The target was small ribosomal subunit protein eS24 from Nitrososphaerota.

Target sequence: MGIKMLEKLSESRNDVIGRSELILVADVDGGTPSRGETIKAVSELLKIDTNRLALVRIKPSFGSSKTLINVRVYDTPEALLIFEPRYRLIRQGLLEPKKEKGRAAS

Starting nanobody, numbered sequentially along the chain: QVQLVESGGGLVRTGGSLRLSCAASGSTSPVIMTKWYRQAPGLQREWIATILIKRRAYYASSVEGRFTGSRENEETVYLYLNNLEPEDTAVYYCEVIFAEGLDSYWGQGTQVTVSS

Here is the predicted structure of the unmutated complex.
Amino acid sequence: MGIKMLEKLSESRNDVIGRSELILVADVDGGTPSRGETIKAVSELLKIDTNRLALVRIKPSFGSSKTLINVRVYDTPEALLIFEPRYRLIRQGLLEPKKEKGRAAS
Amino acid sequence: QVQLVESGGGLVRTGGSLRLSCAASGSTSPVIMTKWYRQAPGLQREWIATILIKRRAYYASSVEGRFTGSRENEETVYLYLNNLEPEDTAVYYCEVIFAEGLDSYWGQGTQVTVSS
């Protein structure tokens, strides 16, 4: 496992849409952790199901083991599905890609 | 508009000390992390220190025990360079990362020259 330590640095709240924006710092072995490893580690730290988490960004640090993680925590899974952009939902396996091949092309 | 100003470089004799300053302004988001790097002519840029919003600091082994970073306030971080050696001669850069978006900004560098 590549994440050896994970700690919350800051938190800000958006009560209008029911979400918190968190910045975490992690100690990481062996390069940048995968998005899946990161979401799992955040879920375990916060004791929050992954269906309420959106991983916004992993920012690695060259020459240092410290990695910044920006995650959003939604009050409900429904809020996550409503407010997160579609590409992020797809990347996290919460939504399937649309089949956009058109019959009209040809 | 974010403004980032590095200062405090100069010429100093072996064994001397300097205080570098990294001041960031013009953002509505707090500074979450400040990193210091240095680059000597012909060498790769080297990370040397990280100072977090919560006053924790981490150092590269090449400078640990001699360099100390501290946060003065929300916008300004210092790097104290003690017991300087000719090998510490380099341009020193800070990188500032803001909480919102994890956006990073770089200074233009400040020259440190250590004479024997």

Every structure and outcome here was computed from models of the interface, and none was measured.

Once L52→Y + E95→D + I97→V was introduced, the nanobody became a far weaker predicted binder. In the starting design, L52 in CDR2 had rested against the target's L9, and I97 in CDR3 against the target's K59 and L68, while binder E95 made no lasting contact. The variant could not be placed reliably, so no single substitution could be blamed.

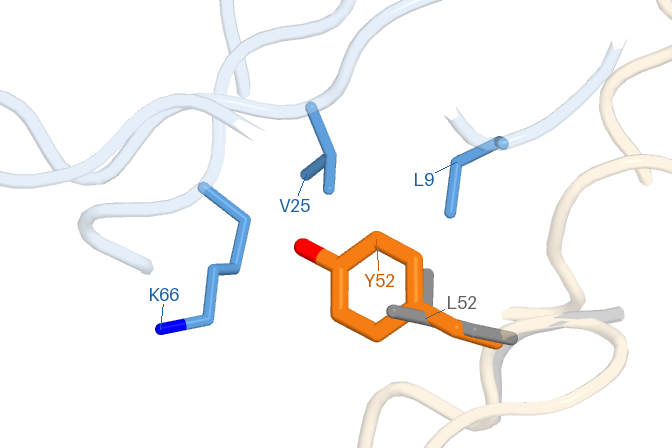
L52→Y laid onto the earlier pose near target L9, V25 and K66, with the old side chain gray, the new one orange and target residues blue. The close-ups each come from a single predicted structure, whose polar contacts are dashed; the discussion ignores those that don't recur across predictions.

T50→S + S104→L, applied to the starting design, yielded a much looser binder in the model. Binder T50 in CDR2 had only grazed the target's S64, and binder S104 in CDR3 the target's K59. Such light contacts did not explain why the variant had no dependable pose.

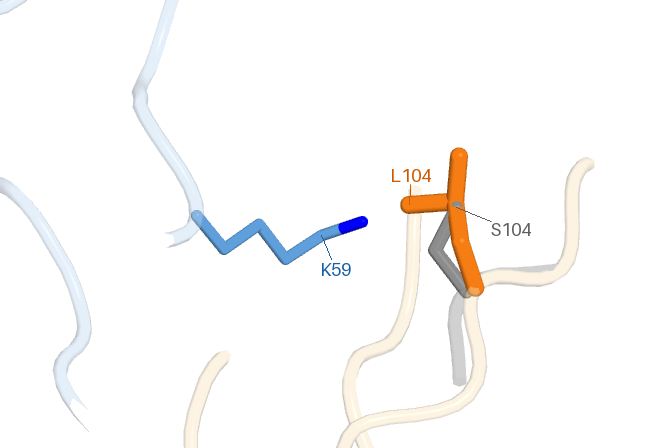
S104→L laid onto the earlier pose beside target K59.

Introducing T28→S left the predicted affinity essentially unchanged. Neither threonine nor serine at this CDR1 position held a contact with the target, so the lost methyl group probably mattered little. The starting design remained the current lead.

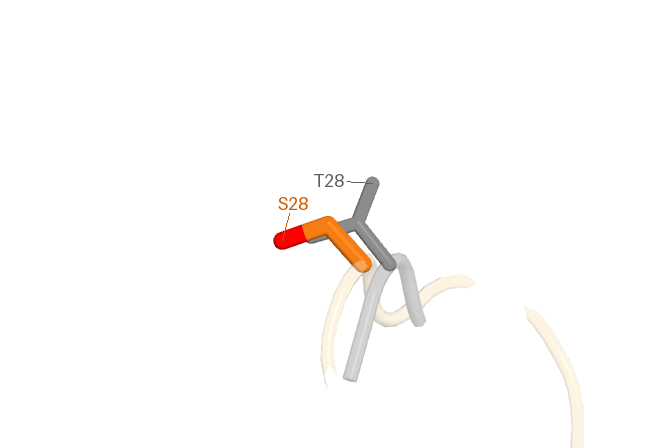
T28→S, with no target residue close enough to draw.

For I32→P, the predicted affinity was lower than that of the current lead. Binder I32 in CDR1 had lain across the target's L9 and I23, a hydrophobic patch on its strands. Proline kept I23 but lost L9, and a new contact from binder A99 to target I23 apparently did not compensate.

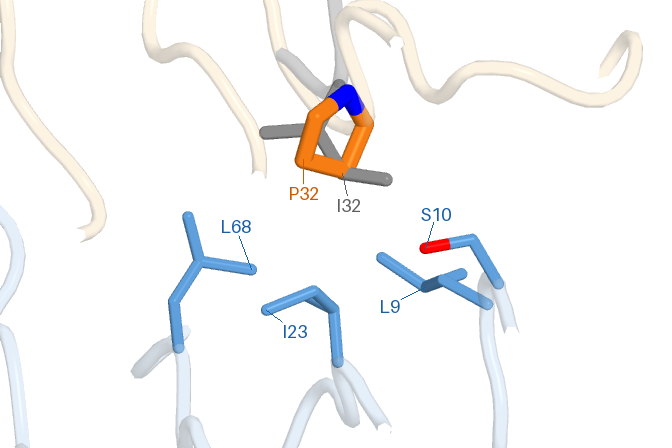
I32→P near target L9, S10, I23 and L68.

Think of I32→L as a large downgrade to predicted binding. Leucine matched isoleucine in size and hydrophobicity, yet the contacts with target L9 and I23 gave way to an uncertain pose. Shape therefore seemed to matter, perhaps because isoleucine branches at the beta carbon, right beside the backbone.

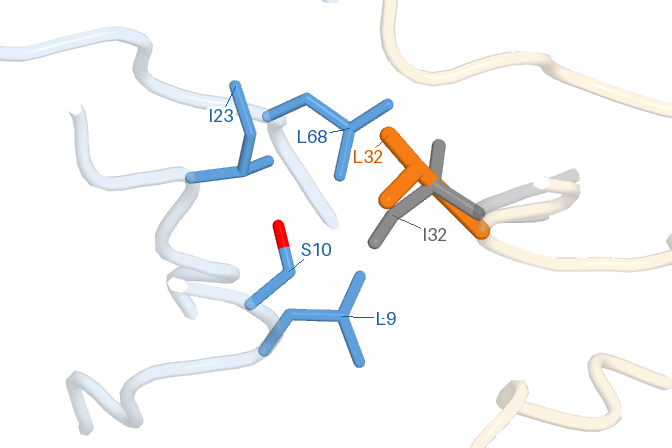
I32→L near target L9, S10, I23 and L68.

At a glance, I32→F + S104→T seemed to hurt predicted binding badly. The model found no convincing arrangement for the complex. An aromatic ring may have fitted poorly where isoleucine had met target L9 and I23, although the substitution beside target K59 could also have contributed.

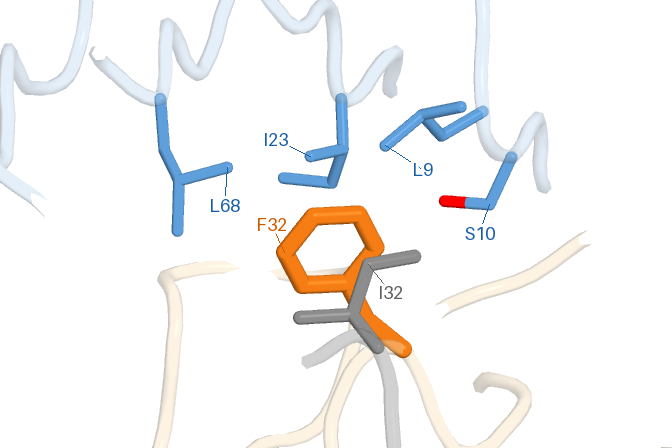
I32→F near target L9, S10, I23 and L68.

With I32→K + I97→L in place, the nanobody became a far weaker binder in the prediction, again without a trustworthy pose. Lysine brought a charge to the position facing the target's greasy L9 and I23, and leucine reshaped the side chain facing target K59 and L68. Either could have been costly.

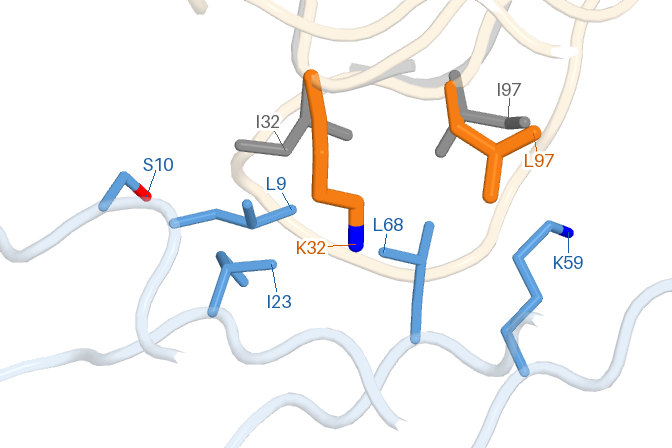
I32→K + I97→L laid onto the earlier pose near target L9, S10, I23, K59 and L68.

R56→S + L102→Y, applied to the current lead, yielded a much looser modelled binder. Binder R56 in CDR2 had formed a salt bridge with target E7, while binder L102 in CDR3 had nestled among target I23, R57, K59, L68 and N70. No reliable pose emerged. Serine could not supply the charge, and tyrosine may have been too bulky.

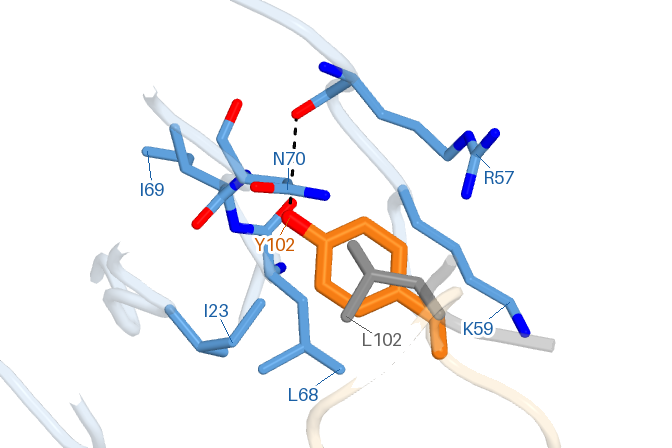
L102→Y near target I23, R57, K59, L68, I69 and N70.

Introducing K54→N + R56→K increased the predicted affinity. Binder K54 in CDR2 had hydrogen-bonded to the backbone of target K8 and leaned on target L9. Asparagine instead hydrogen-bonded to target E7, and lysine at 56 preserved the salt bridge to that same glutamate. Focusing both side chains on one carboxylate plausibly helped, and this variant became the current lead.

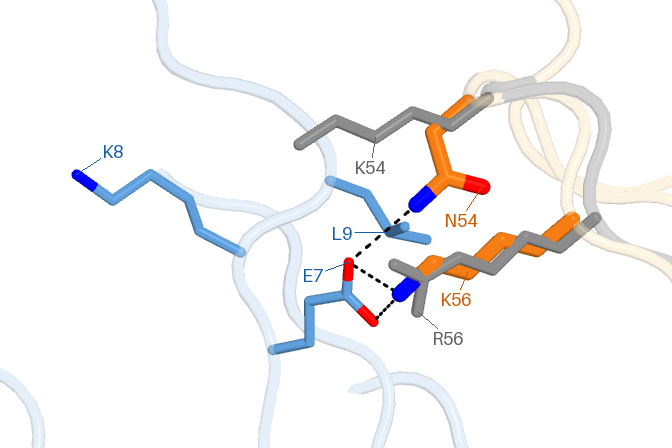
K54→N + R56→K near target E7, K8 and L9.

Variant G101→I came out below the current lead in predicted affinity. This CDR3 position hydrogen-bonded to target R57 through its own backbone, both before and after. The contacts did not explain the loss, though a bulky hydrophobic side chain may have suited the loop poorly.

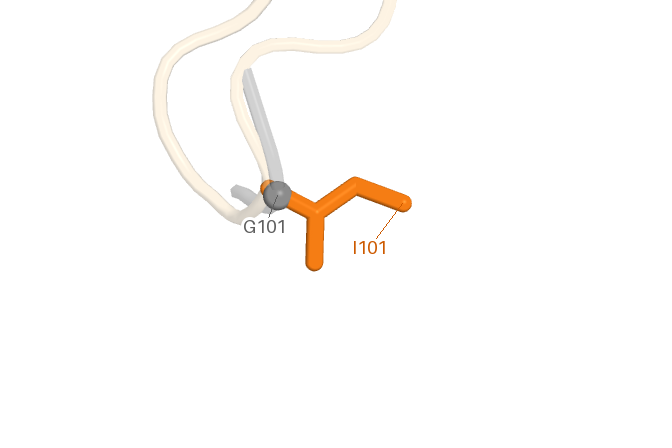
G101→I, with no target residue close enough to draw.

Think of V31→P + I32→V + S104→E as an upgrade to predicted binding. Binder position 31 stayed clear of the target, and valine, beta-branched like isoleucine, retained target L9 and I23. Where serine had only brushed target K59, glutamate lay against it and formed a salt bridge, although binder L102 lost a backbone hydrogen bond to that lysine. The charge pair was a likely contributor but was not tested alone. All three substitutions passed into the current lead.

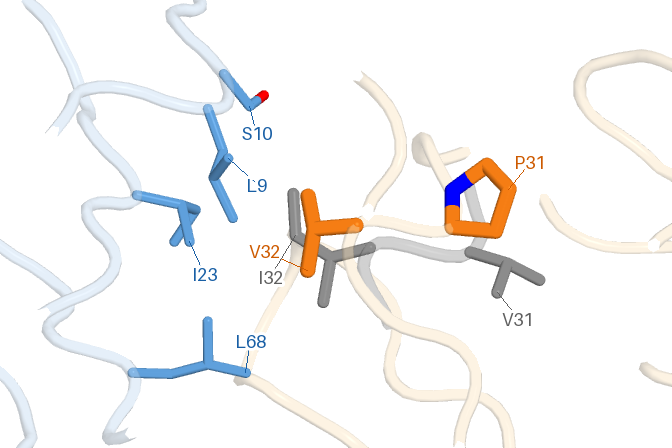
V31→P + I32→V near target L9, S10, I23 and L68.

On a quick look, P30→S + K56→Y seemed to hurt predicted binding. Binder P30 in CDR1 had skimmed target S10, and serine lost that touch. Tyrosine hardly reached target E7, so the salt bridge vanished, as did the hydrogen bond from binder N54. Binder V32 also left target L9, while binder L52 gained target V25. Losing the grip on E7 was the likelier cost.

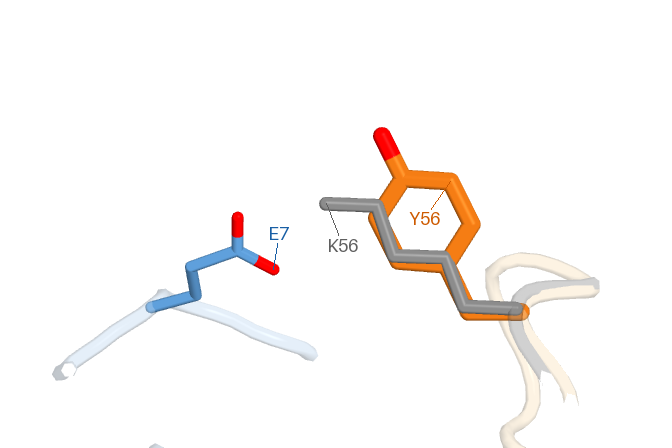
K56→Y beside target E7.

Once K35→R + Y58→H + L102→G was introduced, the predicted binding became far weaker. Binder K35 in CDR1 had hydrogen-bonded to target S61, and binder Y58 in CDR2 had rested on target K66. Glycine removed the leucine side chain that had sat among target I23, L68 and their neighbours. That was an obvious suspect, but the variant had no credible pose to inspect.

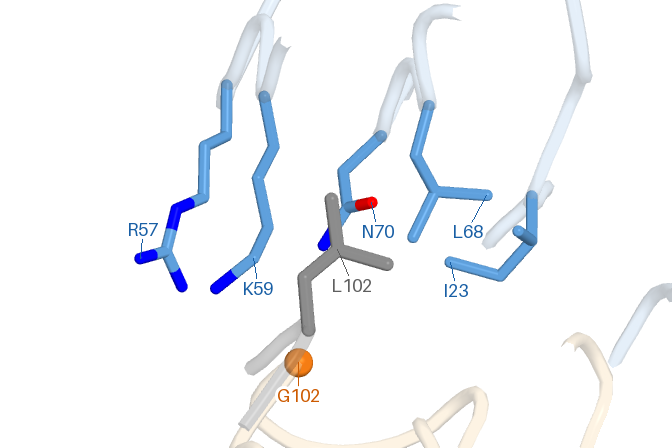
L102→G near target I23, R57, K59, L68 and N70.

L52→I + G101→M, applied to the current lead, yielded a much looser predicted binder. Isoleucine kept target L9 and added target K66, while methionine kept the backbone bond to target R57 and reached target V56. Elsewhere, binder N54 and K56 lost their bonds to target E7, and binder V32 lost target L9. Binder R55 took up contacts with both E7 and L9, apparently a poor exchange.

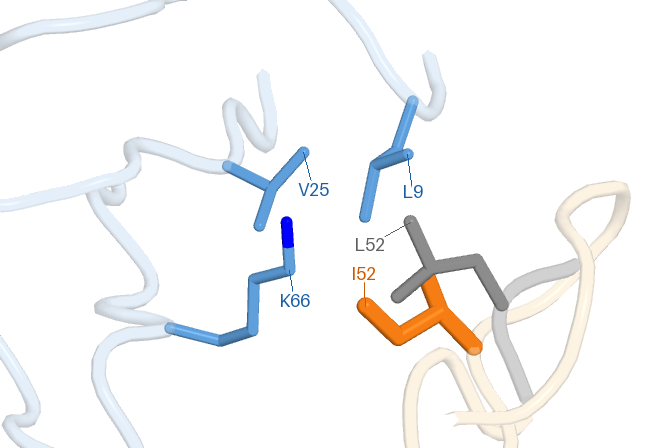
L52→I near target L9, V25 and K66.

Introducing V32→I + E104→T decreased the modelled affinity. The restored isoleucine touched target I23 and L68, where valine had touched L9 and I23. Threonine offered target K59 only a hydrogen bond in place of the salt bridge. This was consistent with an acid being useful at binder position 104, though the two effects could not be separated.

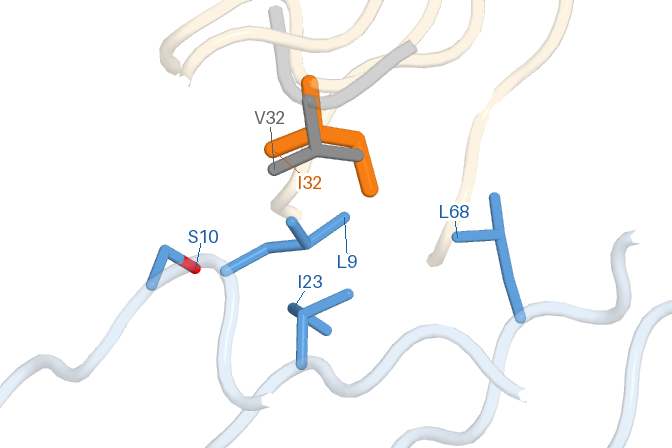
V32→I near target L9, S10, I23 and L68.

For G101→N, the predicted affinity was similar to that of the current lead, which was retained. The backbone hydrogen bond to target R57 persisted, binder A99 gained target I23, and binder V32 lost target L9. Glycine was evidently not essential here, and a small polar side chain seemed better tolerated than a larger hydrophobic one.

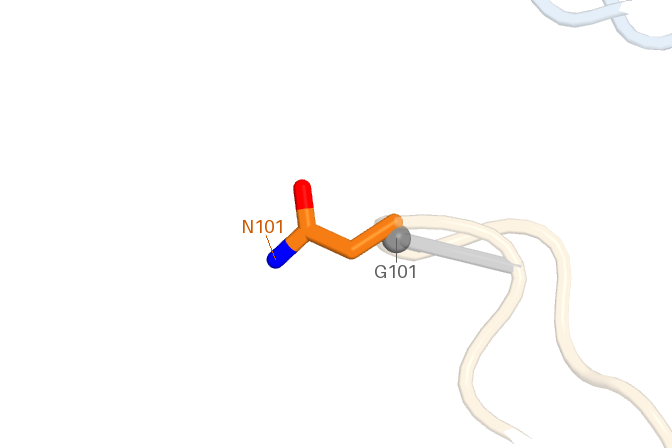
G101→N, with no target residue close enough to draw.

Think of K35→N as an upgrade to computed binding. Asparagine hydrogen-bonded to target S61 as lysine had, and binder V32 shifted from target L9 to L68. A short, neutral amide may have made that bond more cheaply than a long, flexible, charged side chain. This variant became the current lead.

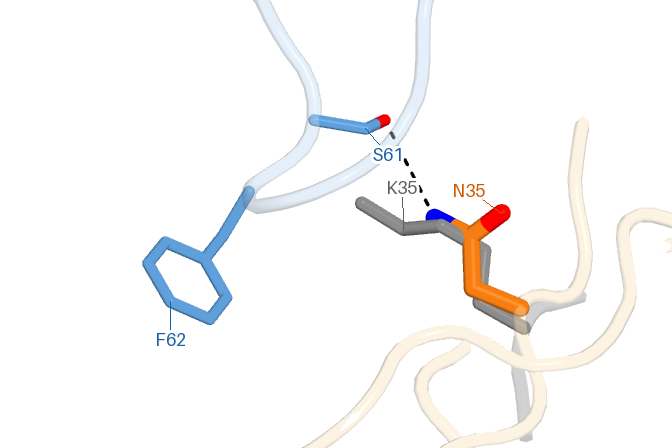
K35→N near target S61 and F62.

At a glance, I97→V seemed neutral for predicted binding, and the current lead stayed as it was. Valine still sat against target K59 and L68, so the extra carbon of isoleucine appeared dispensable. In hindsight, this suggested that L52→Y, E95→D or the combination had caused the first variant's large drop.

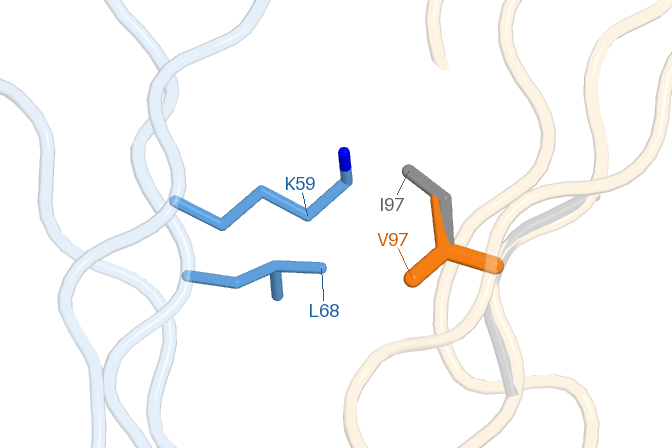
I97→V near target K59 and L68.

The best design overall carried V31→P + I32→V + K35→N + K54→N + R56→K + S104→E. It was predicted to bind far better than the starting nanobody, with a confidently modelled interface.

Final sequence: QVQLVESGGGLVRTGGSLRLSCAASGSTSPPVMTNWYRQAPGLQREWIATILINRKAYYASSVEGRFTGSRENEETVYLYLNNLEPEDTAVYYCEVIFAEGLDEYWGQGTQVTVSS

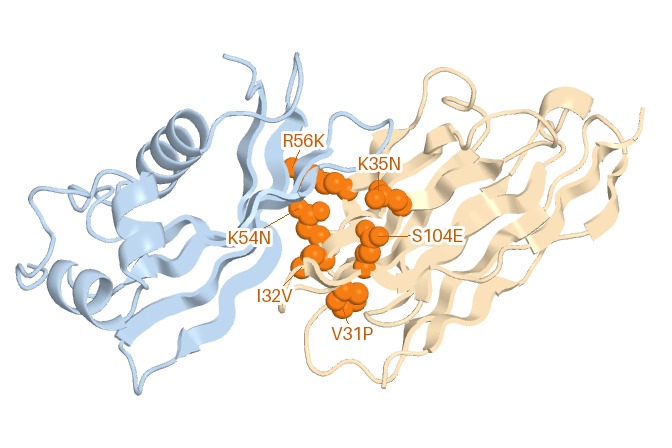
The final complex, with the target pale blue, the binder pale orange and side chains that differ from the start as orange spheres.

Taken together, the predictions favored well-fitted hydrophobic side chains against the target's strands. Binder V32, M33, I97 and L102 covered the area around target I23 and L68, while binder L52 and I53 covered target L9. Position 32 seemed to need a beta-branched residue, and position 97 accepted isoleucine or valine.

Around that patch, the predictions favored matched polar partners: binder N54 and a positive charge at 56 for target E7, an acid at 104 for target K59, a neutral amide at 35 for target S61, and the backbone of glycine or asparagine at 101 for target R57. Aromatic residues completed the interface, with binder Y58 on target K66 and framework Y37 and W47 on the target's loop from F62 to S64.

The substitutions to avoid, by these predictions, were proline or leucine at binder position 32 and bulky hydrophobic residues at 101. Variants that put phenylalanine or lysine at 32, removed the charge at 56, or replaced L52 or L102 also fared poorly, though always in company with other substitutions.